Our target is a protein from Strongyloidea that contains the C-terminal domain of translation elongation factor EFTu/EF1A. Here is the target sequence: MKGLGMWMGHIGAVHVTNQIKTELYLLSQEENGRKIGIRSGFTDKLFCSTWDQVARFEIAQELLMPGEHAPATVTLMRNMPFKVGIPFTLRDGGTKQTIARGIVSELLEPVTVEKYNLKKATHHDD

And here is the starting binder, a nanobody of 125 residues: QVQLQESGGGLVQAGGSLRLSCAASGRTRSIIAMGWFRQAPGKEREFVAAIHLIFGSIKYVDSVKGRFTISRDNSKNTVYLEMNSLKPEDTAVYYCGAATNLDGDLYDESDYDYWGQGTQVTVSS

Co-folded model of the target and the binder:
Amino acid sequence: MKGLGMWMGHIGAVHVTNQIKTELYLLSQEENGRKIGIRSGFTDKLFCSTWDQVARFEIAQELLMPGEHAPATVTLMRNMPFKVGIPFTLRDGGTKQTIARGIVSELLEPVTVEKYNLKKATHHDD
Amino acid sequence: QVQLQESGGGLVQAGGSLRLSCAASGRTRSIIAMGWFRQAPGKEREFVAAIHLIFGSIKYVDSVKGRFTISRDNSKNTVYLEMNSLKPEDTAVYYCGAATNLDGDLYDESDYDYWGQGTQVTVSS
């Protein structure tokens, strides 16, 4: 790809993966976000570019409250295209409201999600 | 090729408890989520609770939070709905669904590929 295509292709490398590091901002109640915080293991629908997928979050702190931000690692079921700096939003599947925004800070190697221990399946974030 | 069988429904007085079971058989290793939906007479089927078997997350409709608990048997093919503090408005046929679709929204019944025949729950005042 030469000319304009080559120029745009050098803005950032696109990699396909199901695991990324992010900076996550949880919307405040005044922004119509959640009333309560979230913890590692939280899932909801992540919207990025033209696609959406359920994402599992591991948050760098024990509890992320509405109006706060934190580093978070995101795991998806399917590999998707990412580049550093791309924005995303998170919507509550029940209310369809945006509850968080974030940016991709690092691309990680893909992981196998089939190995999740089902004994932890009773943990919930509500 | 997944079959689902619900059990545990019945008649109970308001404030009472019931435990529903959903046993899955057949190609159960393809199931990524299982959920409970309910349908009251004259109403559309609505989401109640679901568990994502891969990510381990659990979701509930707001009206049952704190009263209902979804869980899974270690045998890995049975999901339960423990219903406490039952109200007359919980009266419905309860259906168990299983999803094999990787992009499924746990809340959306159209993402569930397999369904049981339902079990009646009746809550009297």

We number each chain sequentially, without an antibody numbering scheme. Structures and outcomes alike come from computer prediction, with no assay behind them.

The site spans the target's strand residues G41 to K45, D52 to R56 and T75, along with loops around M77 and G93 and the tail from V113 onward. At the start, the binder's CDR2 lies against the strands, M77 and the tail, while CDR3 reaches the target's M77, R78, G93, G94 and K96. Each step edits the baseline, our best design so far, and is carried forward only if it ranks better.

## Step 1: S57K

We begin in CDR2 with S57K, which ranks far worse than the baseline. The serine rests against the target's T43 and hydrogen-bonds to it. With lysine, the model cannot place the binder reliably. A long, charged side chain probably does not fit so close to the strand.

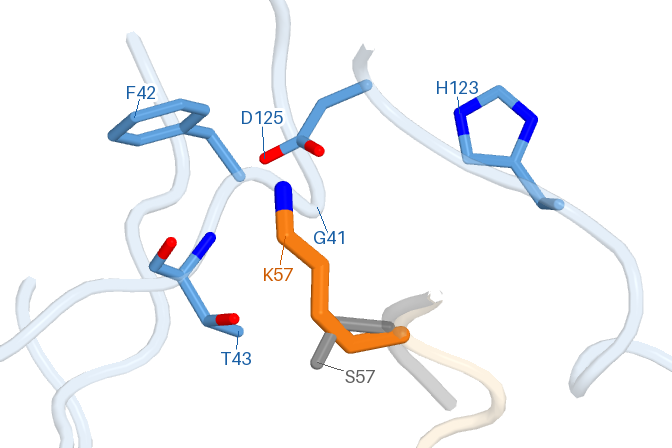
S57K is laid onto the earlier pose near the target's T43, H123 and D125, with the old side chain gray, the new one orange and target residues blue. Here and below, any dashes link polar atoms that lie close in one sampled model; a bond that most other predictions lack is treated as absent in the text.

## Step 2: G56D and Y107V

Together, G56D in CDR2 and Y107V in CDR3 score far below the baseline. G56 only grazes the target's A121 and H123, while Y107 lies on its G93 and G94. The variant has no dependable pose. Aspartate may crowd the tail, or valine may cover the glycines poorly; we cannot separate the two.

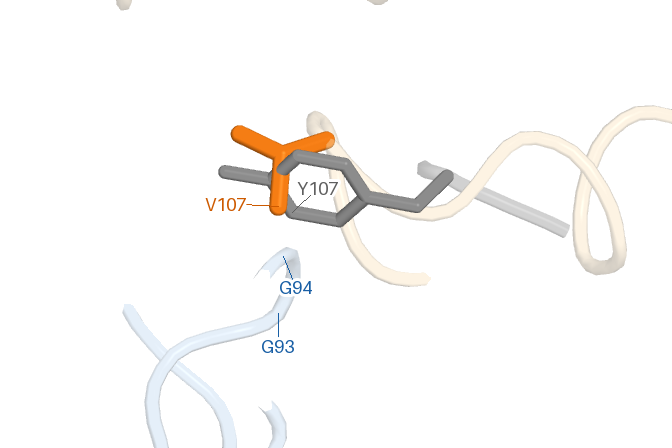
Y107V is shown with the target's G93 and G94.

## Step 3: F55L and L102F

Next come F55L and L102F, and the design ranks far worse. The binder's F55 nestles among the target's T43, V54, R56, T75, L76 and M77, and L102 touches the target's M77 and R78. Afterward, the placement is uncertain. Leucine may underfill the ring's space, though the extra bulk at 102 could also be responsible.

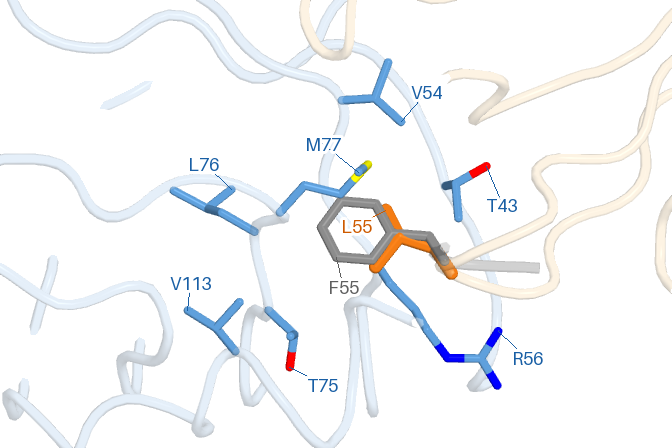
F55L is shown among the target's T43, V54, R56, T75, L76 and M77.

## Step 4: D103F and Y107F

Two CDR3 edits, D103F and Y107F, put the design far below the baseline. D103 has only glancing contact with the target's K45 and R78, and Y107 covers the target's glycine pair. No convincing complex emerges. A greasy ring may sit badly near those charges, but the missing tyrosine hydroxyl could matter too.

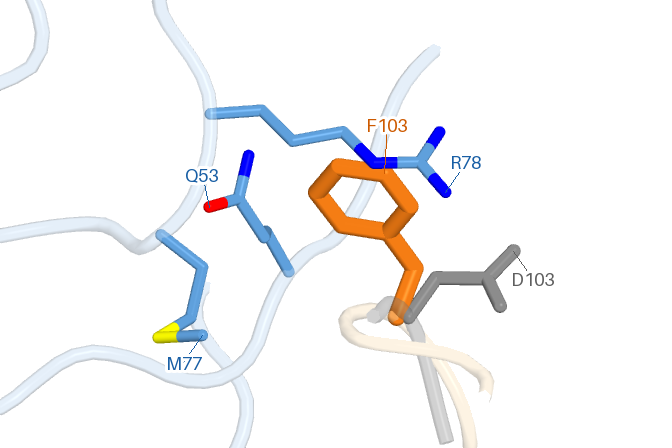
D103F is laid onto the earlier pose near the target's Q53, M77 and R78.

## Step 5: S57G and I58T

With S57G and I58T, the design ranks about level with the baseline, which we keep. Glycine gives up the hydrogen bond to the target's T43. Threonine loses isoleucine's packing on the target's T122 and H124 and merely brushes H123. The binder's K59 also loses its salt bridge to the target's D125, while the binder's T28 and D103 gain backbone hydrogen bonds to the target's K115 and K45, respectively. Gains and losses may roughly cancel.

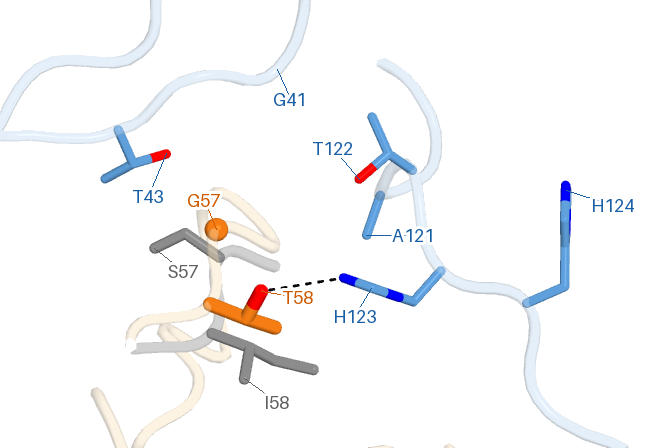
S57G and I58T are shown near the target's G41, T43, T122, H123 and H124.

## Step 6: H52M and F55M

The CDR2 pair H52M and F55M ranks far worse. Both original rings lean on the target's M77, with F55 filling much of the surrounding space. With two methionines, the model settles on no trustworthy arrangement. Flexible chains may replace flat rings poorly here, though we cannot blame either edit alone.

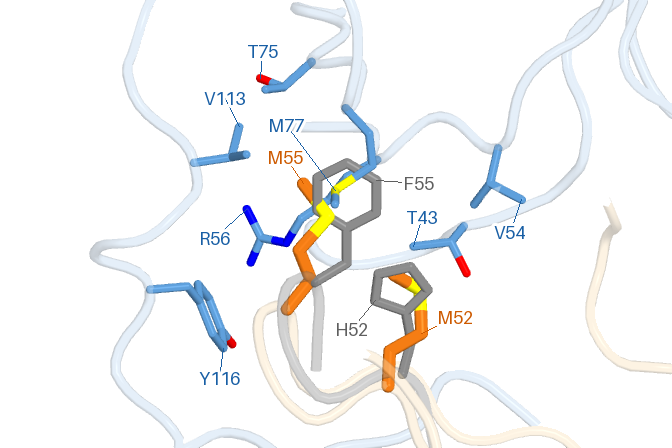
H52M and F55M are laid onto the earlier pose near the target's T43, V54, R56 and M77.

## Step 7: I54P and S57A

Now take I54P and S57A. This design scores above the baseline and replaces it. Like isoleucine, the proline touches the target's M77, but it trades V113 for K115, and its backbone hydrogen-bonds to the target's K120. Alanine still sits against the target's T43, so serine's hydrogen bond appears dispensable. The binder's I32 and L53 gain contact with the target's K115 and Y116, respectively. Proline may shape CDR2 to meet the tail, but the credit belongs to the pair.

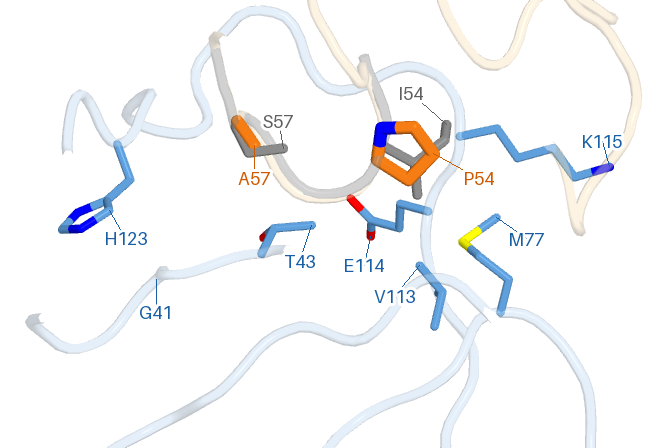
I54P and S57A are shown near the target's T43, M77, V113 and K115.

## Step 8: I58T and D103N

Combining I58T with D103N ranks far worse. In our new baseline, I58 lies against the target's T122 and H124 and pairs backbone to backbone with H123, while D103 forms a salt bridge with the target's R78. The variant cannot be positioned with confidence. Giving up nonpolar packing and a charge pair at once may be too costly in this setting.

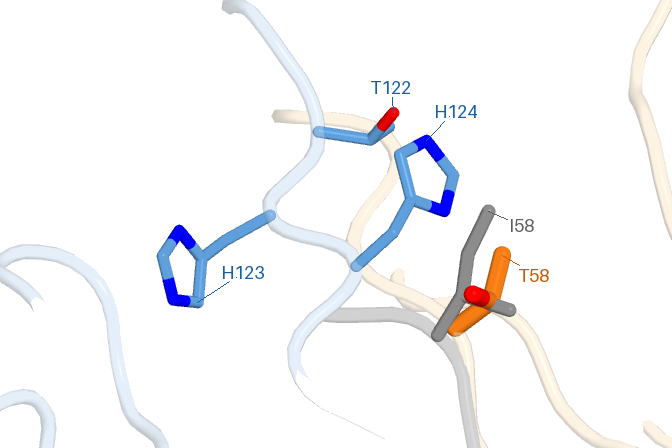
I58T is laid onto the earlier pose beside the target's T122, H123 and H124.

## Step 9: K59D

A single CDR2 edit, K59D, scores far below the baseline. The lysine forms salt bridges with the target's D44 and D125 and hydrogen-bonds to the backbone of its T43. With aspartate, the pose becomes unreliable. The likely reason is that we put a negative charge between two others, replacing attraction with repulsion.

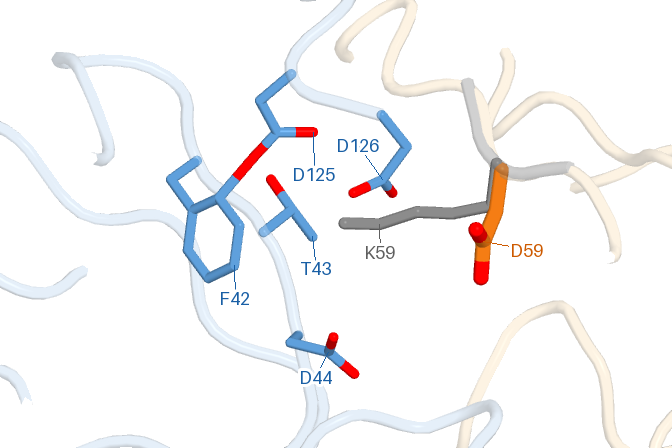
K59D is laid onto the earlier pose near the target's T43, D44 and D125.

## Step 10: A57K

A57K ranks far worse. Alanine sits snugly against the target's T43, and lysine again leaves no credible placement. Serine, glycine and alanine have all been accommodated here, which suggests a limit on size.

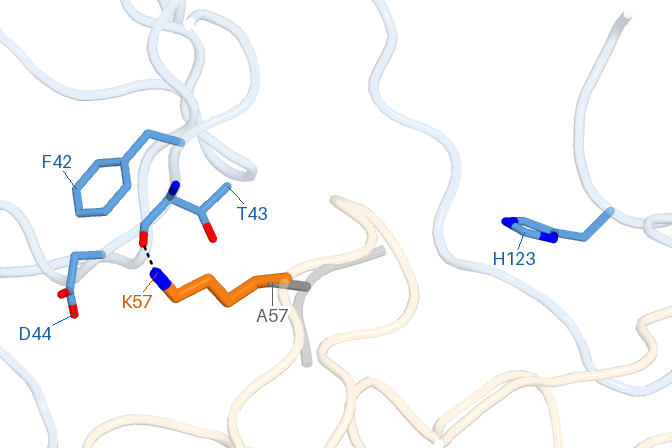
A57K is shown near the target's F42, T43, D44 and H123.

## Step 11: I58T and G104P

Pairing I58T with G104P in CDR3 ranks better, and both edits join the baseline. Threonine keeps the backbone pairing with the target's H123 and exchanges isoleucine's packing for hydrogen bonds to H124 and the H123 backbone. Proline, like glycine, hardly reaches the target's V54.

But look at its neighbor. The binder's D103 switches its salt bridge from the target's R78 to K45, settles against Q53 and comes close to the negatively charged D52. Since I58T has brought no gain in its other pairings, we might infer that proline helps by reshaping CDR3.

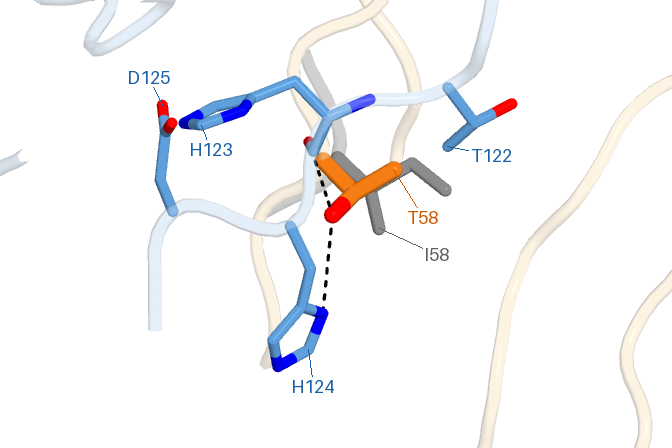
I58T is shown beside the target's T122, H123, H124 and D125.

## Step 12: I31G and F55Y

I31G in CDR1, together with F55Y, scores below the baseline. The pose shifts. Where I31 skims the target's K115 and Y116, glycine pairs with the Y116 backbone. Tyrosine hydrogen-bonds to the backbone of the target's T75 and M77, but loses phenylalanine's packing on T75 and L76 and its backbone bond to R56.

The binder's V2, T28 and R29 gain contacts around the target's N117 and L118, while its I32 and P54 leave the target's K115 and its G56 lets go of the target's H123. Either edit could drive this shift, and the new hydrogen bonds do not appear to repay the losses.

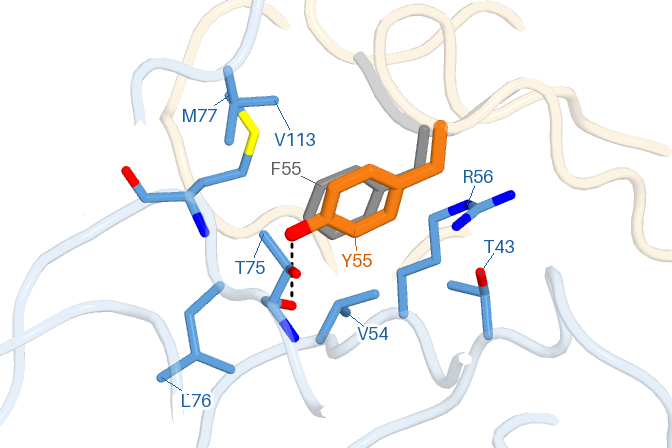
F55Y is shown among the target's T43, V54, R56, T75, L76 and M77.

## Step 13: D105R

Reversing a CDR3 charge with D105R ranks worse. Aspartate forms a salt bridge with the target's K96, whereas arginine only brushes its K45. Farther away, the binder's framework residues R72 and N77 lose hydrogen bonds to the tail, although its R29 gains one to the target's Y116. The lost charge pair is the simplest explanation.

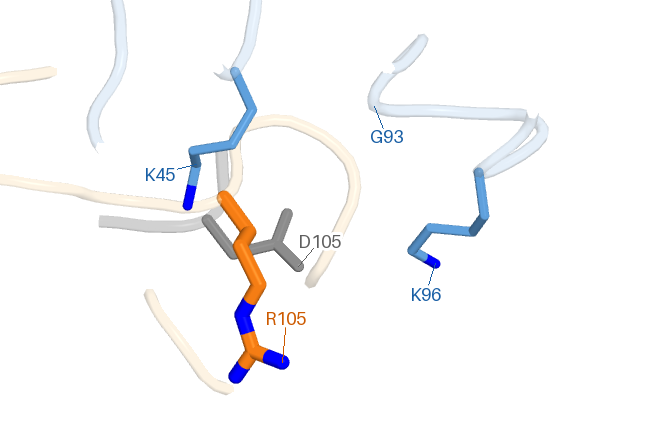
D105R is shown near the target's K45, G93 and K96.

## Step 14: Y107D

Y107D falls far below the baseline. Tyrosine lies over the target's G93 and G94, and with aspartate no reliable complex is predicted. Glycines leave their backbone exposed, a surface that a broad ring can cover and a short, charged group probably cannot. Both earlier designs that replaced this tyrosine also ranked far worse, though each had a second edit.

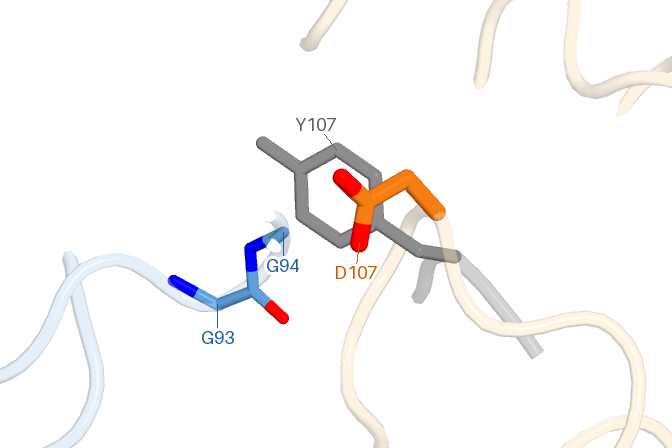
Y107D is shown with the target's G93 and G94.

## Step 15: D103N

On its own, D103N scores above the baseline and is carried forward. Aspartate has a salt bridge to the target's K45 but sits near the like charge of D52. Asparagine gives up that bridge and hydrogen-bonds to both the side chain and backbone of D52, keeping the contacts with Q53 and the V54 backbone. Relieving repulsion plausibly outweighs the lost bridge and the lost bond between the binder's T58 and the target's H124.

Notice that this design differs from step 8 only by G104P. Proline therefore makes a large difference in this combination, perhaps by bringing position 103 toward the target's D52.

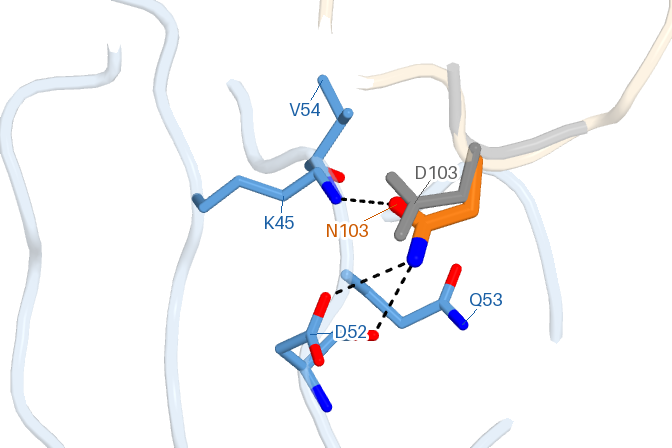
D103N is shown near the target's K45, D52, Q53 and V54.

## Step 16: P104A

With P104A, the design ranks worse. Both proline and alanine make only faint contact with the target's K45 and V54, so the contacts do not explain the drop. Proline's restricted backbone may hold CDR3 in shape better than alanine or glycine can.

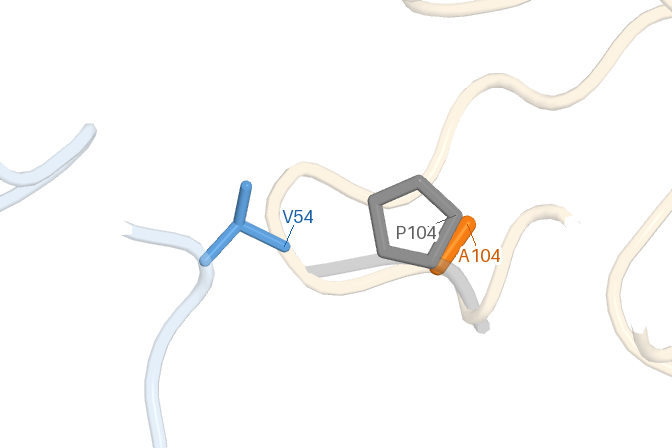
P104A is shown near the target's V54.

## Step 17: G56S and K59G

G56S and K59G together score far below the baseline. G56 pairs with the backbone of the target's H123, and K59 bridges the target's D44 and D125. The variant's placement is doubtful. Removing the positive charge is a likely cause, in line with K59D, although serine could also disturb the backbone pairing.

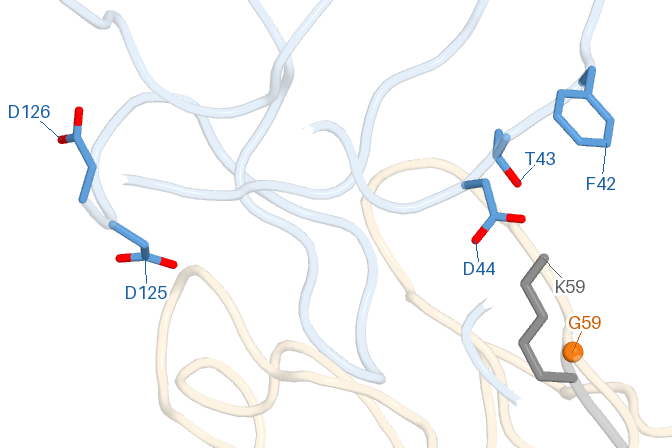
K59G is shown near the target's T43, D44 and D125.

## Step 18: F55M and L102F

F55M with L102F ranks far worse, and this time we have contacts to compare. Methionine retains the target's T43, R56, L76 and M77, including the backbone bond to R56, but loses V54, A55, T75 and V113. At 102, phenylalanine keeps leucine's contact with the target's R78 and adds Q53. The thinner packing at 55 is the likelier culprit, though neither edit is tested alone.

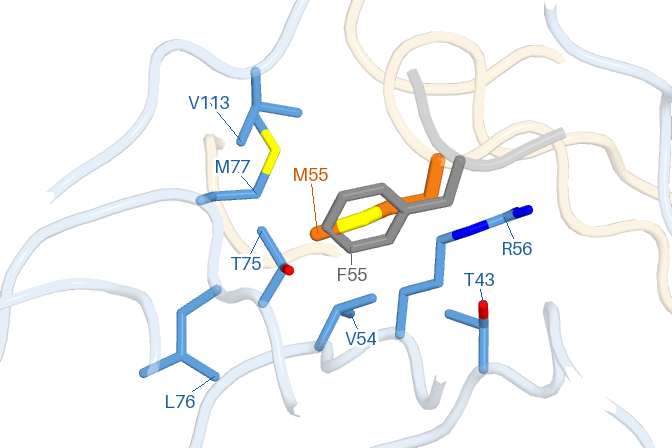
F55M is shown among the target's T43, V54, R56, T75, L76, M77 and V113.

## What the target wants

The best design overall comes from step 15 and carries I54P, S57A, I58T, D103N and G104P. It ranks far better than the start, with a confidently predicted interface. Here is its sequence: QVQLQESGGGLVQAGGSLRLSCAASGRTRSIIAMGWFRQAPGKEREFVAAIHLPFGATKYVDSVKGRFTISRDNSKNTVYLEMNSLKPEDTAVYYCGAATNLNPDLYDESDYDYWGQGTQVTVSS

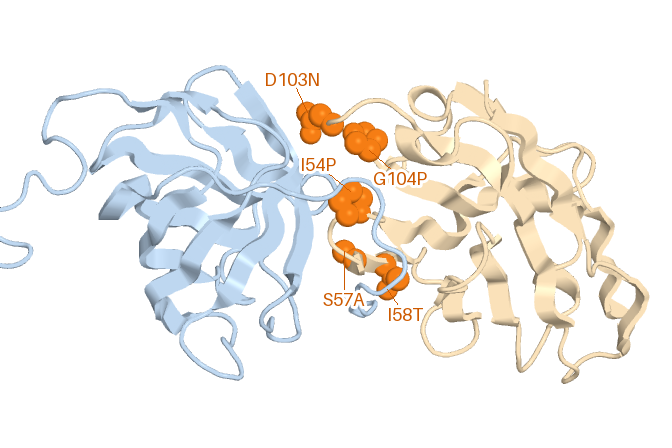
The whole final complex is shown with the target pale blue, the binder pale orange and the side chains that differ from the start as orange spheres.

In CDR2, the predictions favor phenylalanine at 55, in the space bounded by the target's T43, V54, R56 and M77. Every replacement ranks worse, although always alongside another edit. They also favor a small residue at 57 against the target's T43 and a positive charge at 59 between the target's D44 and D125. P54, G56 and T58 meet the target's tail in the best design, but their separate contributions remain uncertain.

In CDR3, the predictions favor a neutral amide at 103 beside the target's D52, provided proline follows at 104. They favor a negative charge at 105 facing the target's K96, and tyrosine at 107 over the target's glycine pair.

The things to avoid, by these same predictions, are a long side chain at 57, reversed charges at 59 or 105, a more flexible residue at 104, and giving up the rings at 55 or 107.